The target is a DUF5615 domain-containing protein from a Chloroflexota bacterium.

Target sequence: MPLALLCDEHIDYDIIVGLVGQGIDAVSAQQIGLAATDDALILAEARRLGRVIYTGDDDYLLLNSSGILHPGIFYHHPLKYSIGQAIDAVATACQVLSAEEMANRVEFL

Starting antibody Fv, with heavy (HC) and light (LC) chains each numbered sequentially: VH: DVQLQESGPSLVKPSQTLSLTCSVTGDSITNRKWSWIRKFPGNRLEYMGFVSMSGATYYNPSLKSRISITRDTSKNQYYLDLNSVTTEDTATYYCANNKGTYWGQGTLVTVSA VL: DIVLTQSPATLSVTPGNSVSLSCRASQSIYGVLHWYQQKSHESPRLLIKYASARLSGIPSRFSGSGSGTDFTLSINSVETEDFGMYFCQQILSSPETFGGGTKLEIK

The two are predicted to dock like this:
Amino acid sequence: MPLALLCDEHIDYDIIVGLVGQGIDAVSAQQIGLAATDDALILAEARRLGRVIYTGDDDYLLLNSSGILHPGIFYHHPLKYSIGQAIDAVATACQVLSAEEMANRVEFL
Amino acid sequence: DVQLQESGPSLVKPSQTLSLTCSVTGDSITNRKWSWIRKFPGNRLEYMGFVSMSGATYYNPSLKSRISITRDTSKNQYYLDLNSVTTEDTATYYCANNKGTYWGQGTLVTVSA
Amino acid sequence: DIVLTQSPATLSVTPGNSVSLSCRASQSIYGVLHWYQQKSHESPRLLIKYASARLSGIPSRFSGSGSGTDFTLSINSVETEDFGMYFCQQILSSPETFGGGTKLEIK
């Protein structure tokens, strides 16, 4: 079963739509009422929801290093991919990686 | 690159509303989360709240009934309104991005009869 | 609210010597702590984020360490430009809170 995602507020909405179109359960922090929430609390909520965080914010790498438990983080630099490339990379990672593999881990895409 | 500047009155009477503007240059205010922080006499800092990229707001519970943070994306400005002020609200008020990497210069607001 | 206790309140040092500033949290904040410098008549300047990550442009004589409840900002070979106030801030939970500050002053 593909990994479910909680997308950071900075993730282009067209990427989220494309992921959903490929059958990935992806929502933004804004869509689930977390837009006015600090990053550490977003990680805690992602863990409660069983959703891997998808972000281009490198502060999440520092949050991972801080020892906060989380369900996993997909990270790539915001300028690395076009929208279509990001959809393909993220959807593939969701389909290939397991929740067990991702727990408390950063996957660099 | 990104610069912030606070503006507004330096003197406000008790029971009135303290209103400040933060003018942002070098980036669109829709691209970041923007905060208000204040520093009391005696060097105590208080985080007041922020507005998110989508316009959602967070307020410190200690201020929740009195604070409002708004923005005007066409002017690239965001605002602080603090209602029903007392002399205990005398402080230097700062605007900053939520990550704390850009700060305004601060504006001293004195609440006095 | 998470309380951050900074010590000492004032630290007098001769330039060239090294110092350590303490920040202690009332409960574990993991490594979710920032350090700021504020010189007289200036706005705060973020030095260290997430306990140990120095921001670009911050001199290497500044370093941060600690996790859980006990955190340290170290300044090796203090320079005259370093005098001022230092604040820690936790960003783990709302409301975000600051420590009471340490004043670093010339001996």

All structures and binding outcomes here are computed predictions, with no measurements behind them.

The first trial changes LC Tyr30 to Gly. This CDR-L1 tyrosine lies against Gly67 and Ile68 in a target loop. Predicted affinity falls, and the starting design remains the baseline, the best design so far and the one to which each edit is applied. The glycine only grazes target Ser66, so the likely cost is the surface that the ring covered, perhaps along with added loop flexibility.

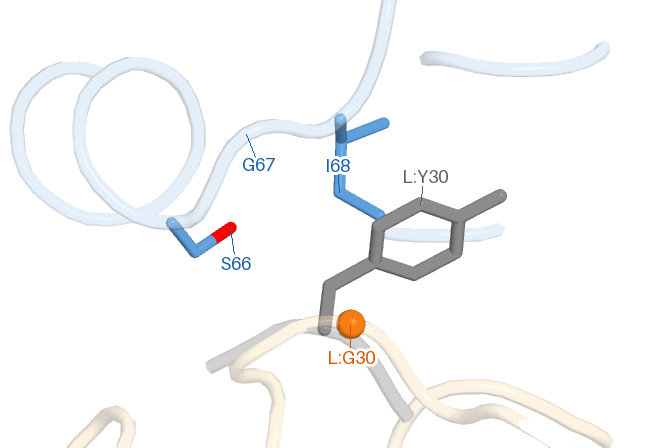
LC Tyr30 to Gly beside target Ser66, Gly67 and Ile68, with the old side chain in gray, the new residue in orange and target residues in blue. Throughout, dashed lines are the polar contacts of just the one model drawn; a bond that most other predictions lack is treated as absent in the text.

Trial 2 combines HC Ser54 to Thr with LC Tyr50 to Ser. The serine, in CDR-H2, hydrogen-bonds to target Glu9 through both backbone and side chain and touches Gln30. The tyrosine, in CDR-L2, rests on the target's helical residues Asp59, Leu62 and Leu63. The variant is expected to be a far weaker binder and is set aside. No reliable bound structure emerges, and the loss cannot be divided between the edits.

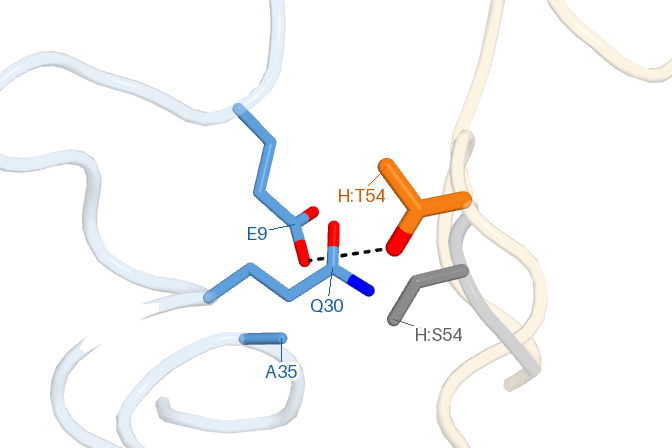
HC Ser54 to Thr, with target Glu9, Gln30 and Ala35.

Trial 3 changes HC Ala56 to Ser, at a CDR-H2 position that only brushes target Ala35 and Ala36. Predicted affinity is about the same, so the baseline keeps alanine. Serine makes the same glancing contacts, and its hydroxyl apparently finds no useful partner.

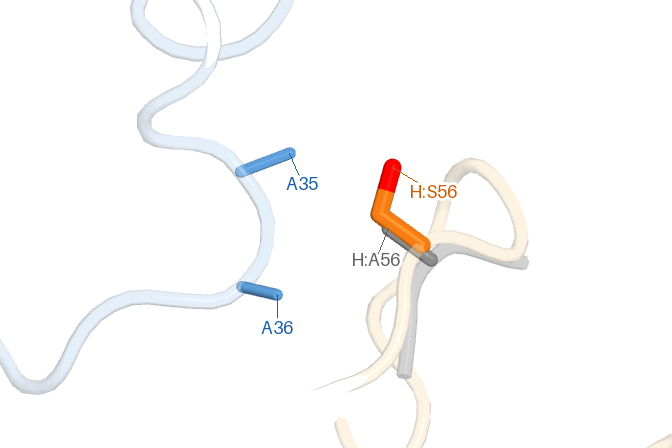
HC Ala56 to Ser, near target Ala35 and Ala36.

In trial 4, LC Tyr50 to Val removes the ring that covers target Asp59, Leu62 and Leu63. This design is predicted to bind more weakly, and tyrosine stays. Valine touches target Leu62 and Ser66 but gives up Asp59 and Leu63, while HC Lys99 gains packing against Asp59. A short, branched side chain probably cannot span this helical surface as tyrosine does.

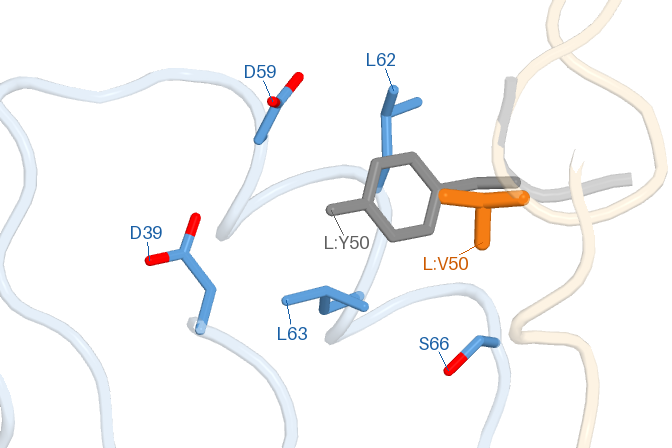
LC Tyr50 to Val, with target Asp39, Asp59, Leu62, Leu63 and Ser66.

Trial 5 makes the edit HC Asn31 to Ser in CDR-H1, where asparagine has only marginal contact with target His10. The variant is expected to bind about as well as the baseline and is not adopted. Serine has equally little contact with His10, suggesting that neither side chain contributes much.

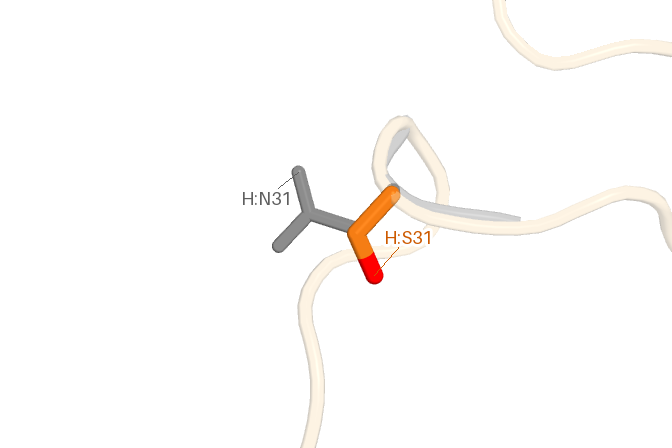
HC Asn31 to Ser, with no target residue near enough to be drawn.

Trial 6 changes HC Lys33 to Arg, also in CDR-H1. The lysine forms a salt bridge with target Asp39 and a hydrogen bond to the backbone of Thr37. Predicted affinity rises, and this design becomes the baseline. Arginine preserves both interactions and adds a salt bridge to target Glu9 and a hydrogen bond to the backbone of Ala35. The charge is unchanged, so the gain probably comes from geometry: a flat guanidinium group can donate hydrogen bonds across a wider span than lysine's single amino group.

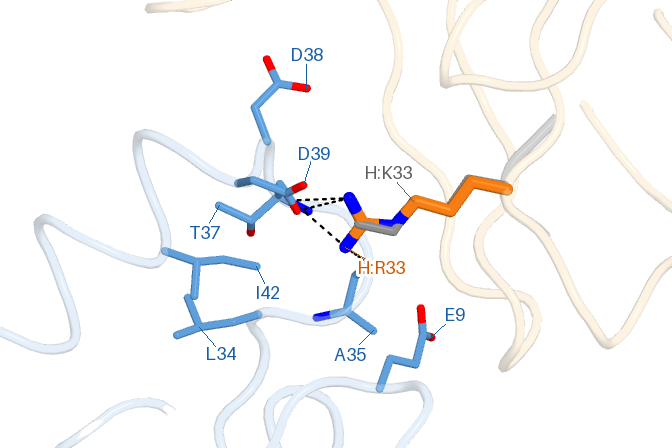
HC Lys33 to Arg, among target residues including Glu9, Ala35, Thr37 and Asp39.

Trial 7 pairs LC Leu92 to Tyr with LC Ser93 to Thr in CDR-L3. The leucine skims target Ala40, Leu41 and Ile68, and the serine has no consistent contact. The pair is predicted to bind more tightly, and both edits join HC Arg33 in the baseline. The new tyrosine settles against target Ile68, while the threonine just reaches Leu41. Better coverage of these hydrophobic residues is a plausible explanation, although neither edit is tested alone.

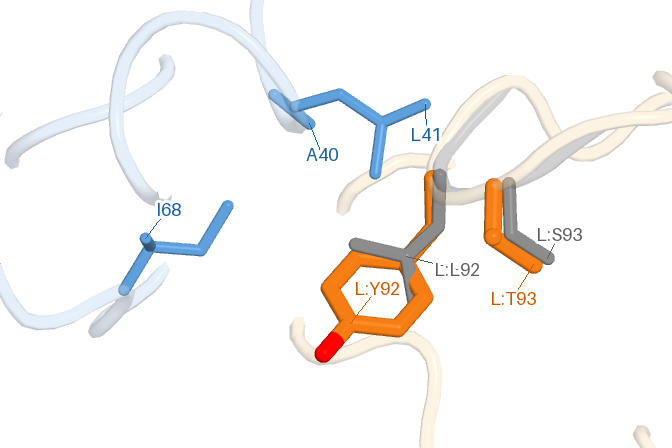
LC Leu92 to Tyr and LC Ser93 to Thr, with target Ala40, Leu41 and Ile68.

Trial 8 changes LC Tyr50 to Trp, enlarging the ring over target Asp59, Leu62 and Leu63. Predicted affinity falls sharply, and the edit is dropped. Tryptophan touches the same residues; nearby, LC Val32 gains contact with target Ile68 and LC Tyr30 loses contact with target Ser66. These small shifts do not explain so large a loss, though the bulkier ring may fit the surface less well.

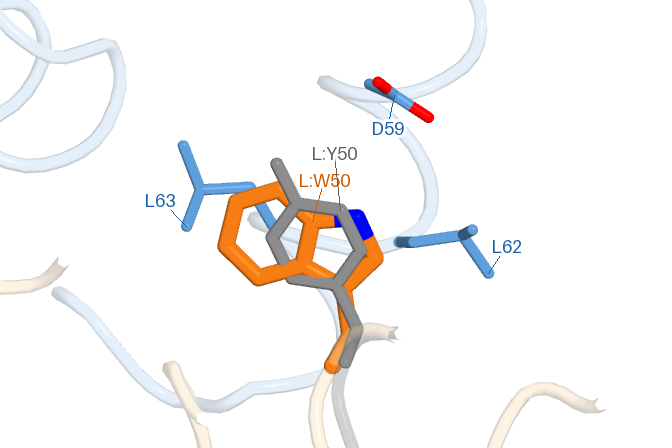
LC Tyr50 to Trp, against target Asp59, Leu62 and Leu63.

In trial 9, HC Tyr58 to Phe removes the hydroxyl from a CDR-H2 ring that leans on target Ala36. Predicted affinity holds roughly steady, and the baseline is retained. Phenylalanine touches Ala36 more lightly, and LC Ser94 gains a hydrogen bond to target Asp38. The tyrosine hydroxyl appears dispensable here.

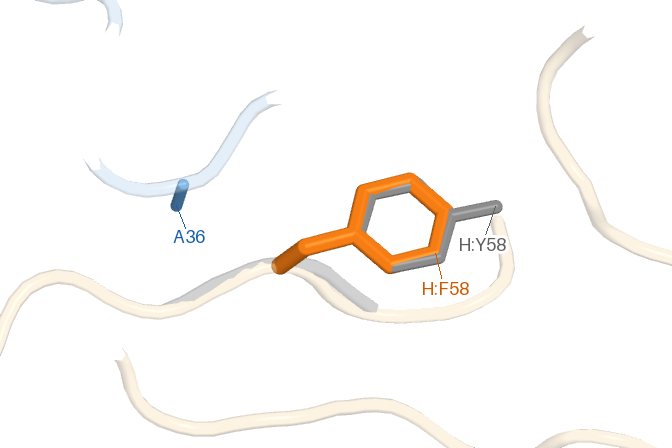
HC Tyr58 to Phe, beside target Ala36.

Trial 10 changes HC Arg33 to Leu. The arginine bridges to target Glu9 and Asp39 and hydrogen-bonds to the backbone of Ala35 and Thr37. The result is expected to be a much weaker binder, so arginine stays. The complex cannot be modelled with confidence, leaving the new contacts unknown. Leucine's side chain has neither charge nor hydrogen-bond donors, and presumably leaves this cluster of target oxygens without a partner.

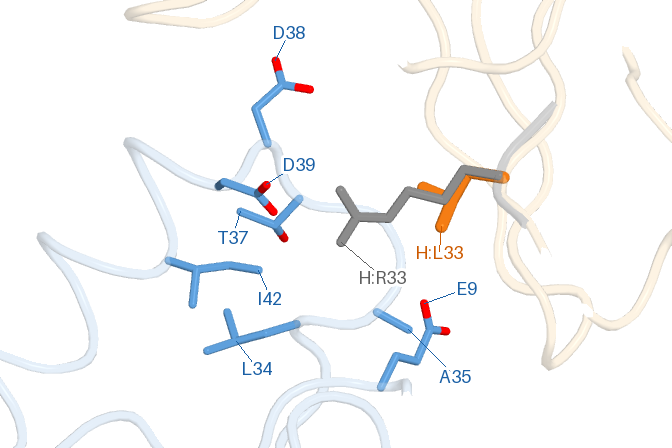
HC Arg33 to Leu, superimposed on the baseline pose, with target residues including Glu9, Ala35, Thr37 and Asp39.

Trial 11 makes the edit LC Tyr50 to His, putting a smaller, more polar ring where tyrosine meets target Asp59, Leu62 and Leu63. This variant is predicted to bind far more weakly and is discarded. Histidine touches the same residues, so the contacts alone do not account for the result. It may simply be a poorer partner for the leucines.

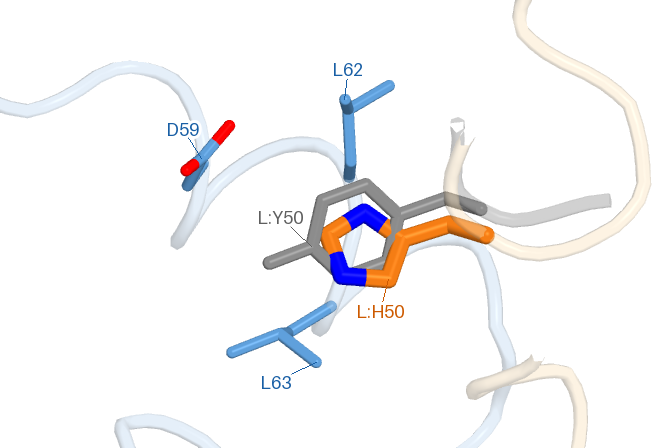
LC Tyr50 to His, against target Asp59, Leu62 and Leu63.

In trial 12, LC Tyr50 to Arg brings a positive charge to the position that contacts target Asp59 and the two leucines. Predicted affinity drops steeply, and the baseline stands. There is no dependable model of the bound variant. Arginine could in principle pair with Asp59, but LC Lys49 and HC Lys99 already do so. Another cation may crowd them while sacrificing the ring's packing.

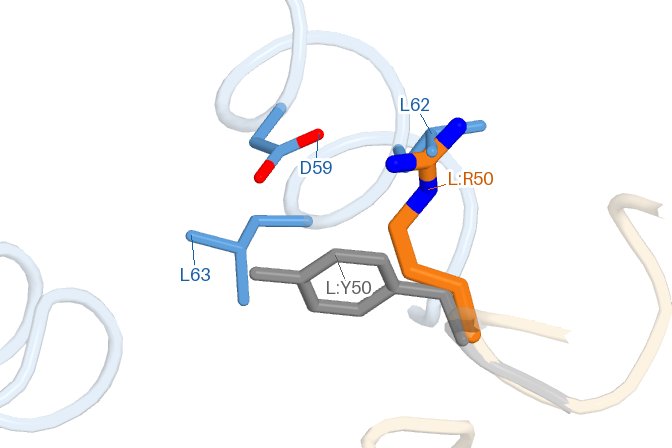
LC Tyr50 to Arg, superimposed on the baseline pose, with target Asp59, Leu62 and Leu63.

Trial 13 combines HC Asn31 to Ser with LC Ser94 to Asp. The asparagine grazes target His10, and the CDR-L3 serine lightly touches target Asp38 and Leu41. Expected binding is essentially unchanged, and neither edit is kept. HC Ser31 makes a backbone hydrogen bond to His10. LC Asp94 packs against Leu41 but puts a negative charge near Asp38, and LC Tyr30 loses contact with target Ser66. These effects may cancel, or each may be small.

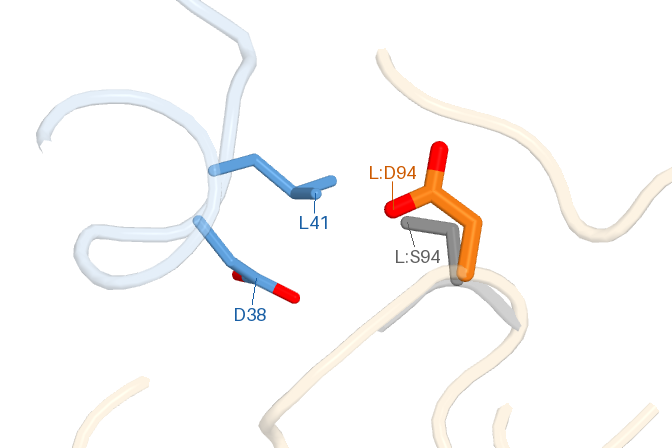
LC Ser94 to Asp, with target Asp38 and Leu41.

Trial 14 changes HC Ser52 to Tyr in CDR-H2. In the baseline, this serine hydrogen-bonds to target Glu9 and sits against Ala35. The variant is expected to be a weaker binder, and serine is retained. Tyrosine contacts target Ala35 and Ala36 and bonds to the Thr37 backbone, while LC Tyr92 gains contact with target Ala40 and LC Ser94 gains hydrogen bonds to target Asp38. However, the serine's bond to Glu9 disappears, as do the HC Ser54 backbone bond to Glu9, the HC Arg33 bond to Thr37 and the HC Phe50 contact with Ala36. The large ring seems to make its contacts at the expense of more valuable ones.

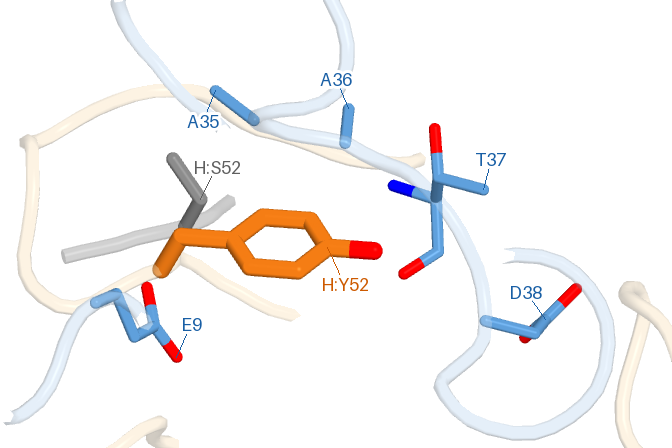
HC Ser52 to Tyr, with target Glu9, Ala35, Ala36, Thr37 and Asp38.

Trial 15 joins HC Arg33 to Tyr with HC Met53 to Gln. The arginine engages target Glu9, Asp39 and the backbone of Ala35 and Thr37. The CDR-H2 methionine lies against target Glu9 and His10 and makes a backbone hydrogen bond to Glu9. Predicted affinity falls a long way, and both edits are dropped. No trustworthy pose is available to inspect. Losing arginine is a likely contributor, given trial 10, but the effect of glutamine cannot be separated from it.

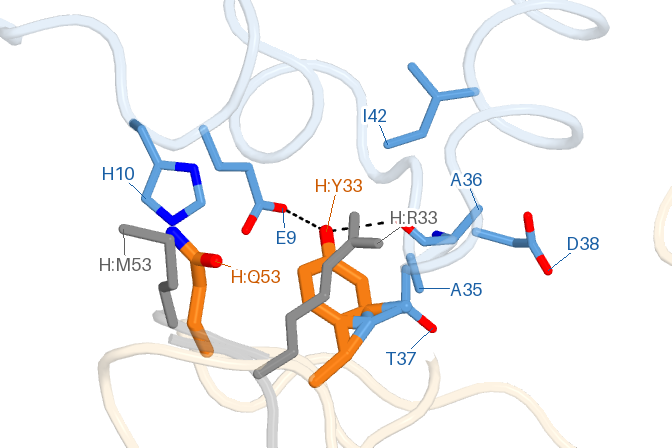
HC Arg33 to Tyr and HC Met53 to Gln, superimposed on the baseline pose, with target residues including Glu9, His10, Ala35 and Thr37.

Trial 16 changes LC Glu96 to Arg. This CDR-L3 glutamate lies against target Asp38, which carries the same charge. The variant is predicted to bind more tightly and becomes the baseline. Arginine forms a salt bridge with Asp38, and HC Asn98 gains a hydrogen bond to the same residue. Elsewhere, LC Val32 gains contact with target Ile68 and LC Tyr30 loses contact with target Ser66. The likeliest reason for the gain is that a repulsion has become an attraction.

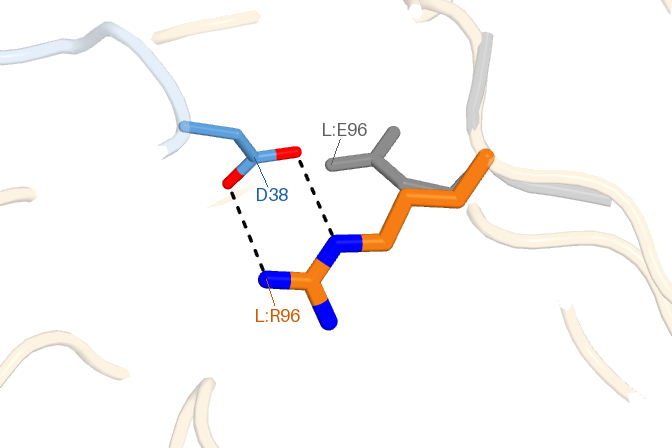
LC Glu96 to Arg, beside target Asp38.

The best design overall carries HC Lys33 to Arg, LC Leu92 to Tyr, LC Ser93 to Thr and LC Glu96 to Arg. It is predicted to bind far more tightly than the starting design, and its interface is modelled with confidence.

Final design: VH: DVQLQESGPSLVKPSQTLSLTCSVTGDSITNRRWSWIRKFPGNRLEYMGFVSMSGATYYNPSLKSRISITRDTSKNQYYLDLNSVTTEDTATYYCANNKGTYWGQGTLVTVSA VL: DIVLTQSPATLSVTPGNSVSLSCRASQSIYGVLHWYQQKSHESPRLLIKYASARLSGIPSRFSGSGSGTDFTLSINSVETEDFGMYFCQQIYTSPRTFGGGTKLEIK

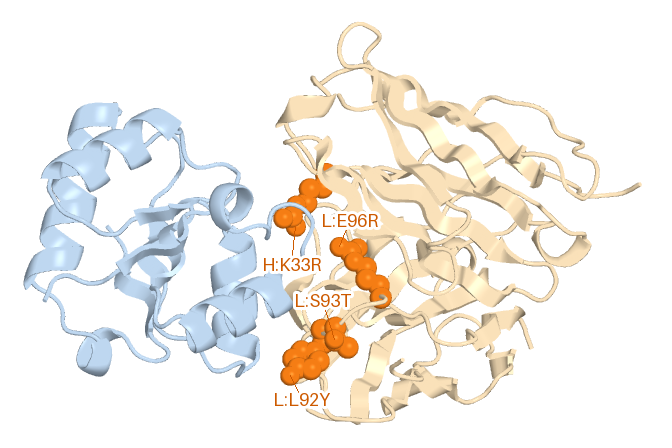
The whole final complex, with the target in pale blue, the binder in pale orange and the side chains that differ from the start as orange spheres.

Against this target, the predictions favor positive side chains placed where they can pair with particular acidic residues. Arginine is preferred at HC position 33, where it reaches target Glu9, Asp39 and the nearby loop backbone, and at LC position 96, facing target Asp38. HC Lys99 and LC Lys49 supply further modelled salt bridges around target Asp57 and Asp59, although no trial tests them. At HC position 52, a small serine is favored over tyrosine, apparently because it preserves the hydrogen bonds around target Glu9.

On the more hydrophobic surface, the predictions favor tyrosines: LC Tyr50 over target Asp59, Leu62 and Leu63, LC Tyr30 over Gly67 and Ile68, and LC Tyr92, introduced together with LC Thr93, beside Ile68. LC position 50 is especially selective, since valine lowers predicted affinity and tryptophan, histidine and arginine lower it much further. The conservative edits tried at HC positions 31, 56 and 58 make little difference. The predictions argue against stripping the charge from HC position 33, crowding HC position 52, removing the ring of LC Tyr30, replacing LC Tyr50 even with the other rings tried, and leaving an acid at LC position 96.